Scientist: The target is a bacterial Fido domain-containing protein.

Target sequence: MEYLSGEDILVMHSEIVDATGGTHGIRDTELFISIIERPKASFGGTEMHATVFAKAAVYLESLAQYHVFIDGNKRTALAASARFLFVNGYDLTASNTEVEVFVLRTVEEKLGLEEIADWFESNVKRINS

Starting nanobody, numbered sequentially along the chain: EVQLVESGGGLVQPGGSLRLSCAASGFTISRFRMAWFRQAPGKEREFVAESQRGRPPYYGASVVGRFTMSRDDSKNTVYLQMNSLRAEDTAVYYCAADDGSSLDNDFAYWGQGTLVTVSS

This is the structural model for those sequences.
Amino acid sequence: MEYLSGEDILVMHSEIVDATGGTHGIRDTELFISIIERPKASFGGTEMHATVFAKAAVYLESLAQYHVFIDGNKRTALAASARFLFVNGYDLTASNTEVEVFVLRTVEEKLGLEEIADWFESNVKRINS
Amino acid sequence: EVQLVESGGGLVQPGGSLRLSCAASGFTISRFRMAWFRQAPGKEREFVAESQRGRPPYYGASVVGRFTMSRDDSKNTVYLQMNSLRAEDTAVYYCAADDGSSLDNDFAYWGQGTLVTVSS
Repeated sequence: MEYLSGEDILVMHSEIVDATGGTHGIRDTELFISIIERPKASFGGTEMHATVFAKAAVYLESLAQYHVFIDGNKRTALAASARFLFVNGYDLTASNTEVEVFVLRTVEEKLGLEEIADWFESNVKRINS
Repeated sequence: EVQLVESGGGLVQPGGSLRLSCAASGFTISRFRMAWFRQAPGKEREFVAESQRGRPPYYGASVVGRFTMSRDDSKNTVYLQMNSLRAEDTAVYYCAADDGSSLDNDFAYWGQGTLVTVSS
């Protein structure tokens, strides 16, 4: 399982805000650190988020809904979750428009991890080989 | 038409207090993330405070403990109470709204700004 580093996410965020013209900045550094570690969380040797799709959902939910950045939260959440899926062997099959609508929906409806994970599982293909 | 109109800016002495208002029209603030930003001449825009229904307000490190953001849904208005003002608080203060409709820029709507000058 290949995880994203904090630096990976900060670079994505910086590039996104540069492209969109938003306001740079981390609103809550301690929350950001917690979010980076959340996909890896385990208790007693049991992972809290067992599947690649559950972990991708954690990236999306955490970054899109918790507003750790001043701006660019939703686009960063999309980029991070898509990158996590890609480095772990999955490519999103949904169109850019479908993915964007889904991300906006997760924020508006405050979708939970299970529903987000189910959506990812239904909207990827394996990068094989 | 969406509008945000700030008011309450002015001249105040160090240590003084000022209350800014931002009246919204064309949308209802209750479901949206509302924020205050400020910009001093020649400086980058700085986050000051934000409010989202159901969550405590969130403040920039430079103002936490001195500024209080609140909202009045019945007047569709947000407020920024600024206490213990310092010379470095001198700036144009902007109200902004995130309606959740865009992936690119969280804050899609901005007011014209109101000038706050902290000077002896």

Colleague: All structures and binding effects here are computed predictions, not measurements.

Scientist: What happens with Y58F + G100A + L103F in the nanobody?

Colleague: Tyr58 is in CDR2, and Gly100 and Leu103 are in CDR3. The starting design has no reliable placement on the target, so their partners are unknown. The modelled interface stays about the same. The mutant's position is equally uncertain, and none of the swaps is kept.

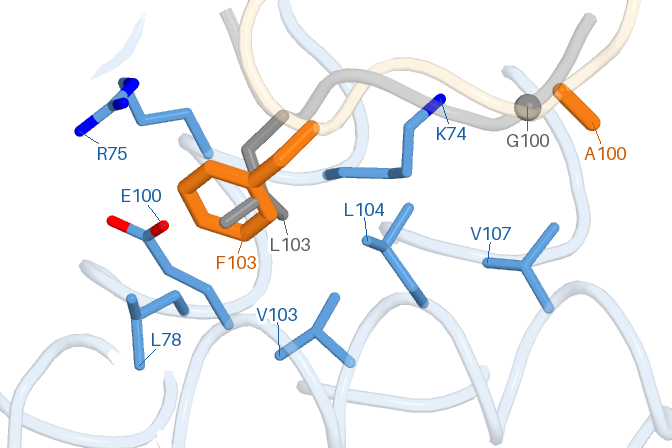
L103F + G100A near target Lys74, Arg75 and Leu104, with old side chains gray, new ones orange and target residues blue. Each close-up shows one of several predicted models, with close polar atoms joined by dashes; only those that persist from model to model count as bonds in the text.

Scientist: How about R33H + Y58L + S102T?

Colleague: That shortens Arg33 in CDR1, removes the ring of Tyr58 and adds a methyl to Ser102 in CDR3, all without known partners. This mutant is less likely to bind, by the model. It has no settled position either, so I can't single out a cause.

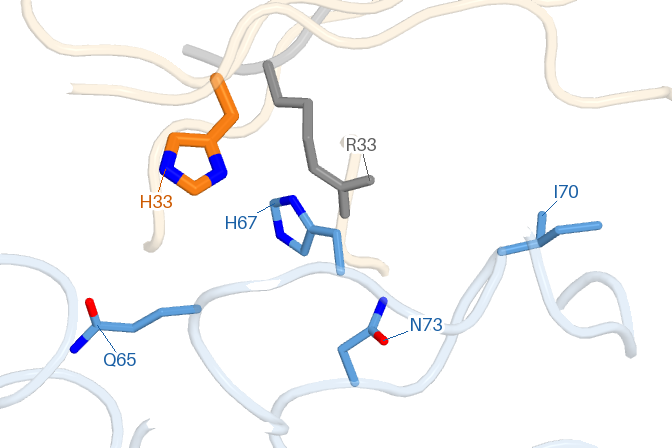
R33H with target Gln65, His67, Ile70 and Asn73.

Scientist: And D98Y on its own?

Colleague: Asp98, near the start of CDR3 and with no established contact, trades its charge for a large ring. The modelled interface deteriorates. The loop may suit a small acid better, but there are no dependable contacts to support that.

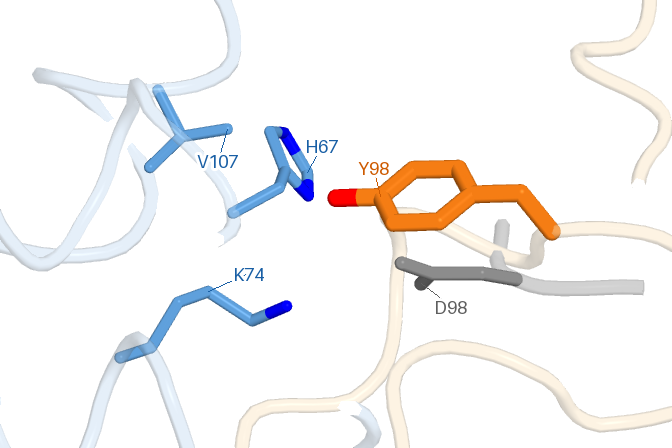
D98Y with target His67, Lys74 and Val107.

Scientist: What if L103R puts a charge into CDR3?

Colleague: Leu103 is hydrophobic, and what it touches is still unclear. The mutant is expected to be a weaker binder than the start. Its placement remains uncertain, so this only hints that the position prefers a nonpolar side chain.

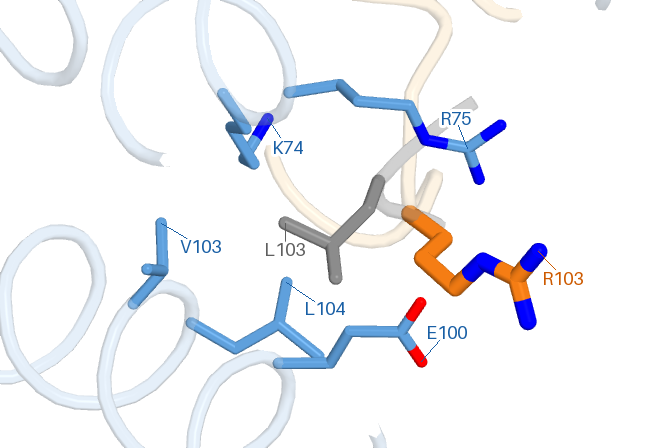
L103R with target Lys74, Arg75, Glu100, Val103 and Leu104.

Scientist: What does Y58K + G100K + S102Q do?

Colleague: It puts long polar side chains, two of them positive, at Tyr58, Gly100 and Ser102, whose contacts are unresolved. By the model, binding becomes less likely. No trustworthy arrangement emerges to show whether charge, bulk or lost flexibility is responsible.

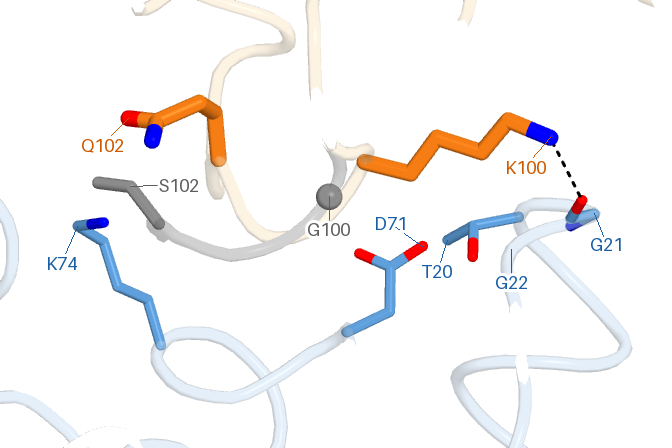
G100K + S102Q near target Thr20, Asp71 and Lys74, with the old binder overlaid on the new pose.

Scientist: Suppose the changes are all in CDR3, with L103I + D104E + F107V?

Colleague: Leu103 becomes its isomer, Asp104 grows by a carbon and Phe107 loses its ring. None has a known partner. The modelled interface is essentially unchanged, and the docking is still doubtful. Opposing effects could be hiding in the combination.

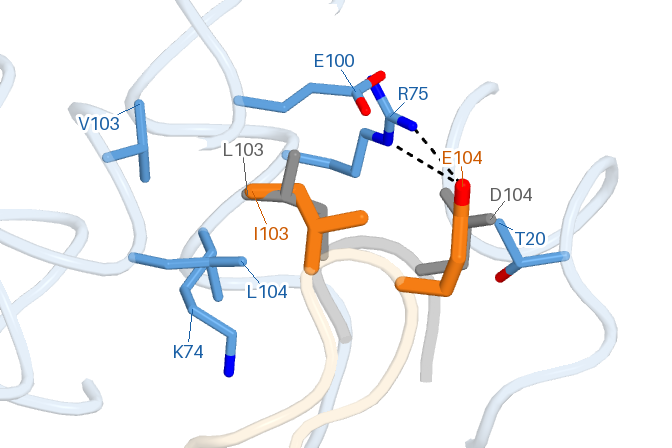
L103I + D104E with target Thr20, Lys74, Arg75 and Leu104.

Scientist: Where does R33V + S102V + F107H land?

Colleague: Valines replace Arg33 and Ser102, and a smaller, polar ring replaces Phe107, again without contacts to go on. The prediction is for a weaker binder. The mutant finds no convincing position, leaving the loss unexplained.

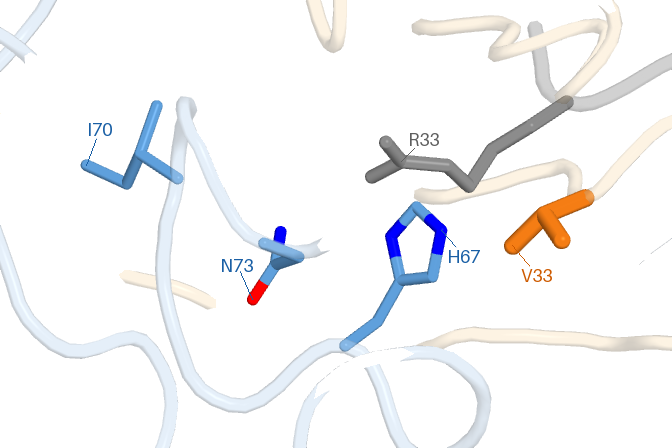
R33V with target His67, Ile70 and Asn73.

Scientist: And D98N + S102A + F107I?

Colleague: These remove the charge of Asp98, the hydroxyl of Ser102 and the ring of Phe107, whose partners remain undefined. The modelled interface deteriorates, with no reliable structure to say why. The starting sequence is still the current lead.

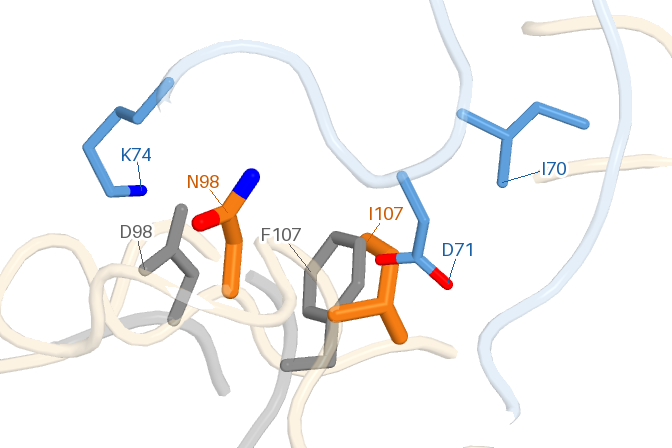
F107I + D98N with target Ile70, Asp71 and Lys74.

Scientist: What about F107W alone?

Colleague: Phe107, with no assignable contacts, becomes a larger aromatic. The modelled interface improves greatly, and the nanobody now takes a well-defined position. Trp107 lies against the target's Asp71 and hydrogen bonds to the backbone of Ile70 in the same loop. The indole probably anchors CDR3 by combining a broad face with an NH donor, which phenylalanine, valine, isoleucine and histidine cannot do. This mutant becomes the current lead.

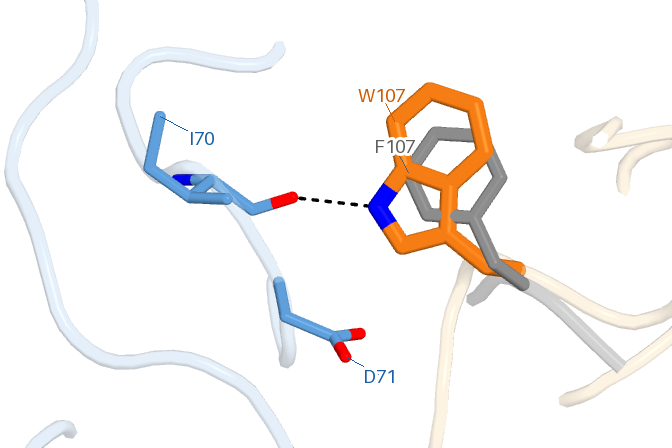
F107W with target Ile70 and Asp71.

Scientist: On that background, what does L103I do?

Colleague: The binder's Leu103 rests against the target's helical residues Lys74, Arg75, Glu100, Val103 and Leu104, and shares a backbone hydrogen bond with Arg75. With isoleucine, the design is expected to be a stronger binder, so the swap joins the current lead.

Ile103 keeps the same partners and that bond, so the contacts alone don't explain the gain. Branching closer to the backbone may steady the loop, or better fit a patch of hydrophobic residues and the carbon stems of charged ones. The earlier mutant containing L103I lacked Trp107 and had other swaps, which may have masked the effect.

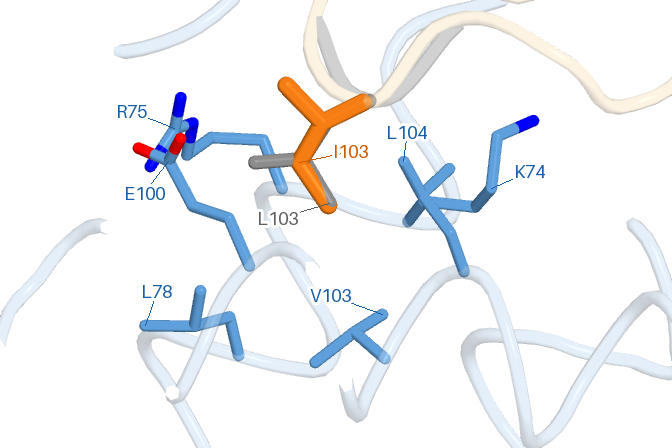
L103I with target Lys74, Arg75, Leu78, Glu100, Val103 and Leu104.

Scientist: What if its neighbor turns hydrophobic, with D104I?

Colleague: The binder's Asp104 touches the target's Thr20 and forms a salt bridge with Arg75. The mutant is less likely to bind, by the model. Ile104 still meets Thr20, but the salt bridge is gone, and Ile103 loses both its packing and its backbone bond with Arg75. The aspartate seems to help hold that part of the loop against the arginine.

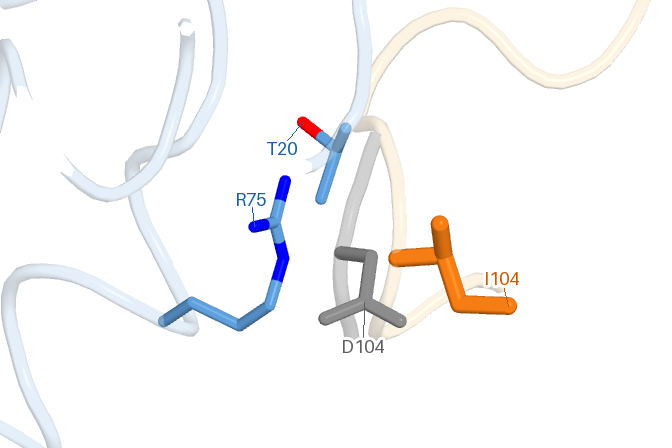
D104I with target Thr20 and Arg75.

Scientist: How does R33G + D104N + D106N fare?

Colleague: Arg33 leans on the target's His67, and Asp104 has its Thr20 and Arg75 contacts. Asp106, also in CDR3, forms a salt bridge with the target's Lys74 and hydrogen bonds to Asn73. Its backbone bonds to Asp71, which it sits against despite their like charges.

The modelled interface deteriorates sharply, and the nanobody no longer has a dependable position. Neutralizing the acids that face Lys74 and Arg75 is a plausible cause, but the arginine side chain disappears too, so the blame can't be divided.

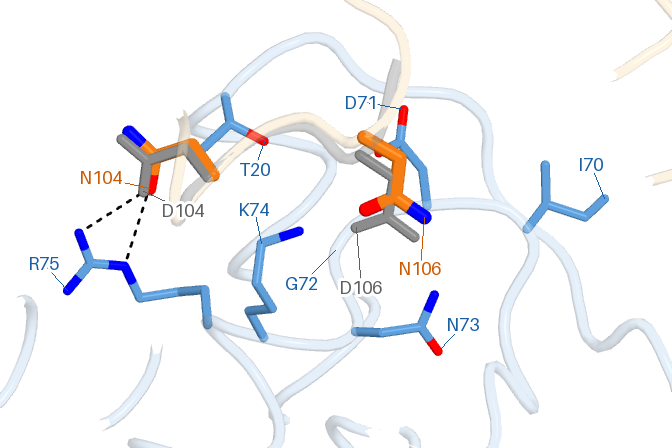
D106N + D104N with target Thr20, Asp71, Asn73, Lys74 and Arg75.

Scientist: And D104E, which keeps the charge?

Colleague: It lengthens the side chain that spans the target's Thr20 and Arg75. A weaker binder is expected. Glu104 retains the salt bridge but leaves Thr20, and the backbone bond between Ile103 and Arg75 is lost again. Charge alone appears insufficient, and aspartate's shorter reach probably keeps the loop at the right distance.

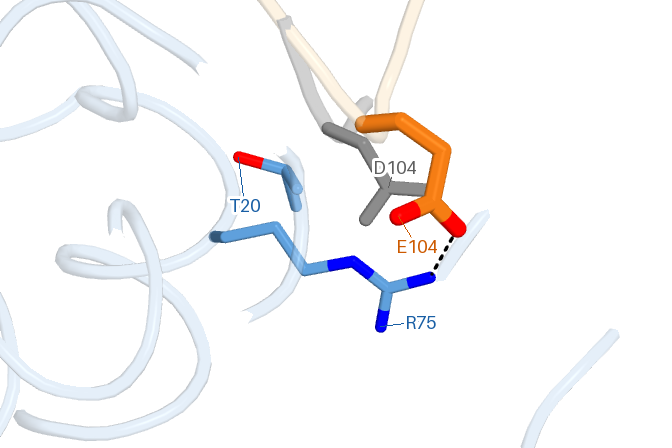
D104E with target Thr20 and Arg75.

Scientist: What about S102I?

Colleague: The binder's Ser102 hydrogen bonds to the target's Lys74 through its own backbone. The swap makes binding less likely, by the model. Ile102 preserves that bond, and the binder's Arg55 even gains one to the backbone of the target's Tyr66. The contacts don't account for the decline, though a branched, greasy side chain may be awkward here.

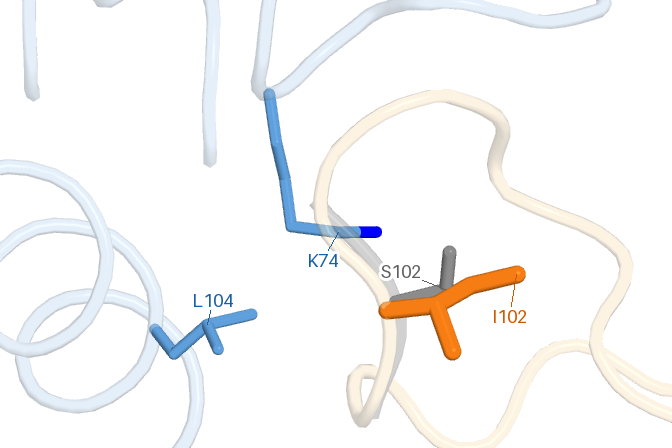
S102I with target Lys74 and Leu104.

Scientist: And S102D at the same position?

Colleague: That puts an acid on the serine whose backbone meets the target's Lys74. The modelled interface holds about level. Asp102 keeps the backbone bond but forms no salt bridge with the lysine. A small polar side chain seems tolerated without adding anything, and the current lead keeps serine.

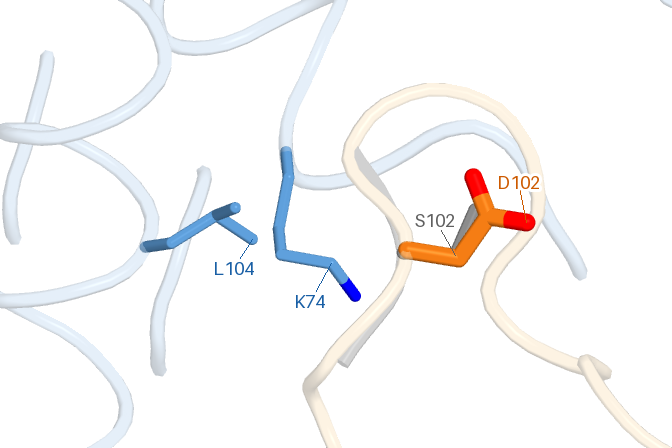
S102D with target Lys74 and Leu104.

Scientist: What comes of D106L?

Colleague: It replaces the aspartate that engages the target's Asp71, Asn73 and Lys74 with a hydrophobic residue of similar shape. This mutant is far less likely to bind, by the model, and its placement becomes unreliable. Leucine can supply neither the salt bridge nor the side-chain hydrogen bonds, which apparently outweigh any repulsion from Asp71. Losing Asp106 might therefore explain much of the earlier drop with D106N.

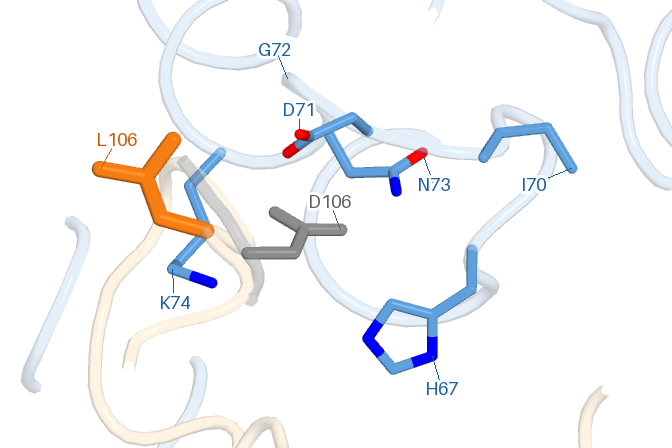
D106L overlaid on the earlier design's pose, with target Asp71, Asn73 and Lys74.

Scientist: How about E50D + Y58F + S101K?

Colleague: In CDR2, Glu50 forms a salt bridge with the target's Arg27, while Tyr58 lies against that arginine and hydrogen bonds to its backbone. Ser101 in CDR3 only grazes the target's Leu104. The modelled interface improves, and all three swaps enter the current lead.

Asp50 keeps the salt bridge. Phe58 gives up the hydrogen bond but now contacts both Arg27 and Asp28, and Lys101 stays at the fringe by Leu104. A snugger fit of CDR2 on the Arg27 loop could be the reason, but no mutant isolates any of these swaps.

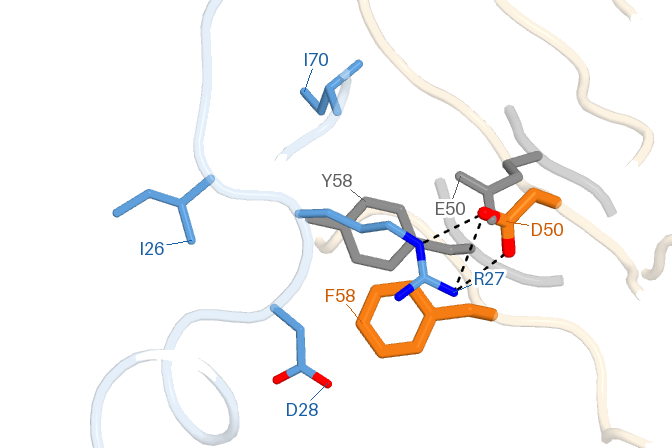
Y58F + E50D with target Ile26, Arg27, Asp28 and Ile70.

Scientist: What does G100F do?

Colleague: The binder's Gly100 makes only glancing contact with the target's Lys74 and Leu104. With phenylalanine, the design is about as likely to bind as before, by the model. The ring reaches the target's Val107, so there seems to be room, but the added contact brings no clear predicted benefit. Glycine stays.

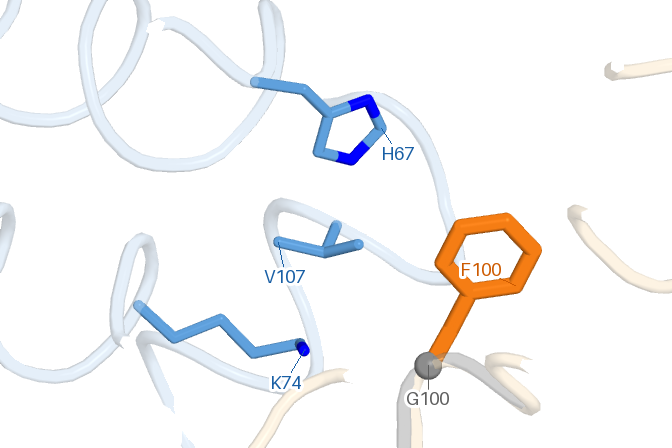
G100F with target His67, Lys74 and Val107.

Scientist: Which design comes out best overall?

Colleague: The one carrying E50D + Y58F + S101K + L103I + F107W. It has a confidently modelled interface and is expected to be a much stronger binder than the start.

Its sequence is: EVQLVESGGGLVQPGGSLRLSCAASGFTISRFRMAWFRQAPGKEREFVADSQRGRPPFYGASVVGRFTMSRDDSKNTVYLQMNSLRAEDTAVYYCAADDGKSIDNDWAYWGQGTLVTVSS

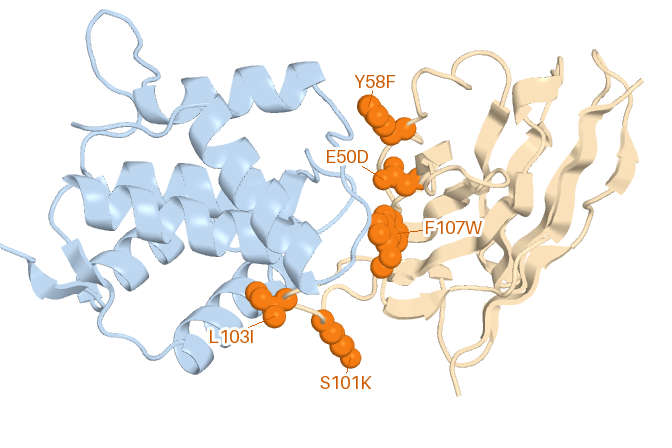
The whole final complex, with the target pale blue, the binder pale orange and side chains that differ from the start as orange spheres.

Scientist: So what does this target want from a binder?

Colleague: The predictions favor a CDR3 fitted closely to the target's stretch from Ile70 to Arg75. Binder position 107 wants tryptophan, for its broad ring and its hydrogen bond to the Ile70 backbone. Position 103 wants a hydrophobic residue, with isoleucine ahead of leucine, against the patch around the target's Val103 and Leu104. Positions 104 and 106 want aspartates, paired with the target's Arg75 and Lys74 respectively. Between them, Asn105 hydrogen bonds to the target's Thr20.

Outside CDR3, the best design meets the target's Arg27 with an acid at 50 and an aromatic ring at 58. The binder's Arg33 contacts His67, despite lying near the like-charged Arg27. Framework residues Phe37 and Phe47 cover the target's Ile70, with Phe37 also reaching Thr23. The individual worth of these contacts is untested.

The predictions argue against hydrophobic replacements for either of those CDR3 aspartates, especially Asp106, and against lengthening Asp104 even with its charge intact. They favor keeping position 102 small and polar, and show no clear return on extra bulk at position 100.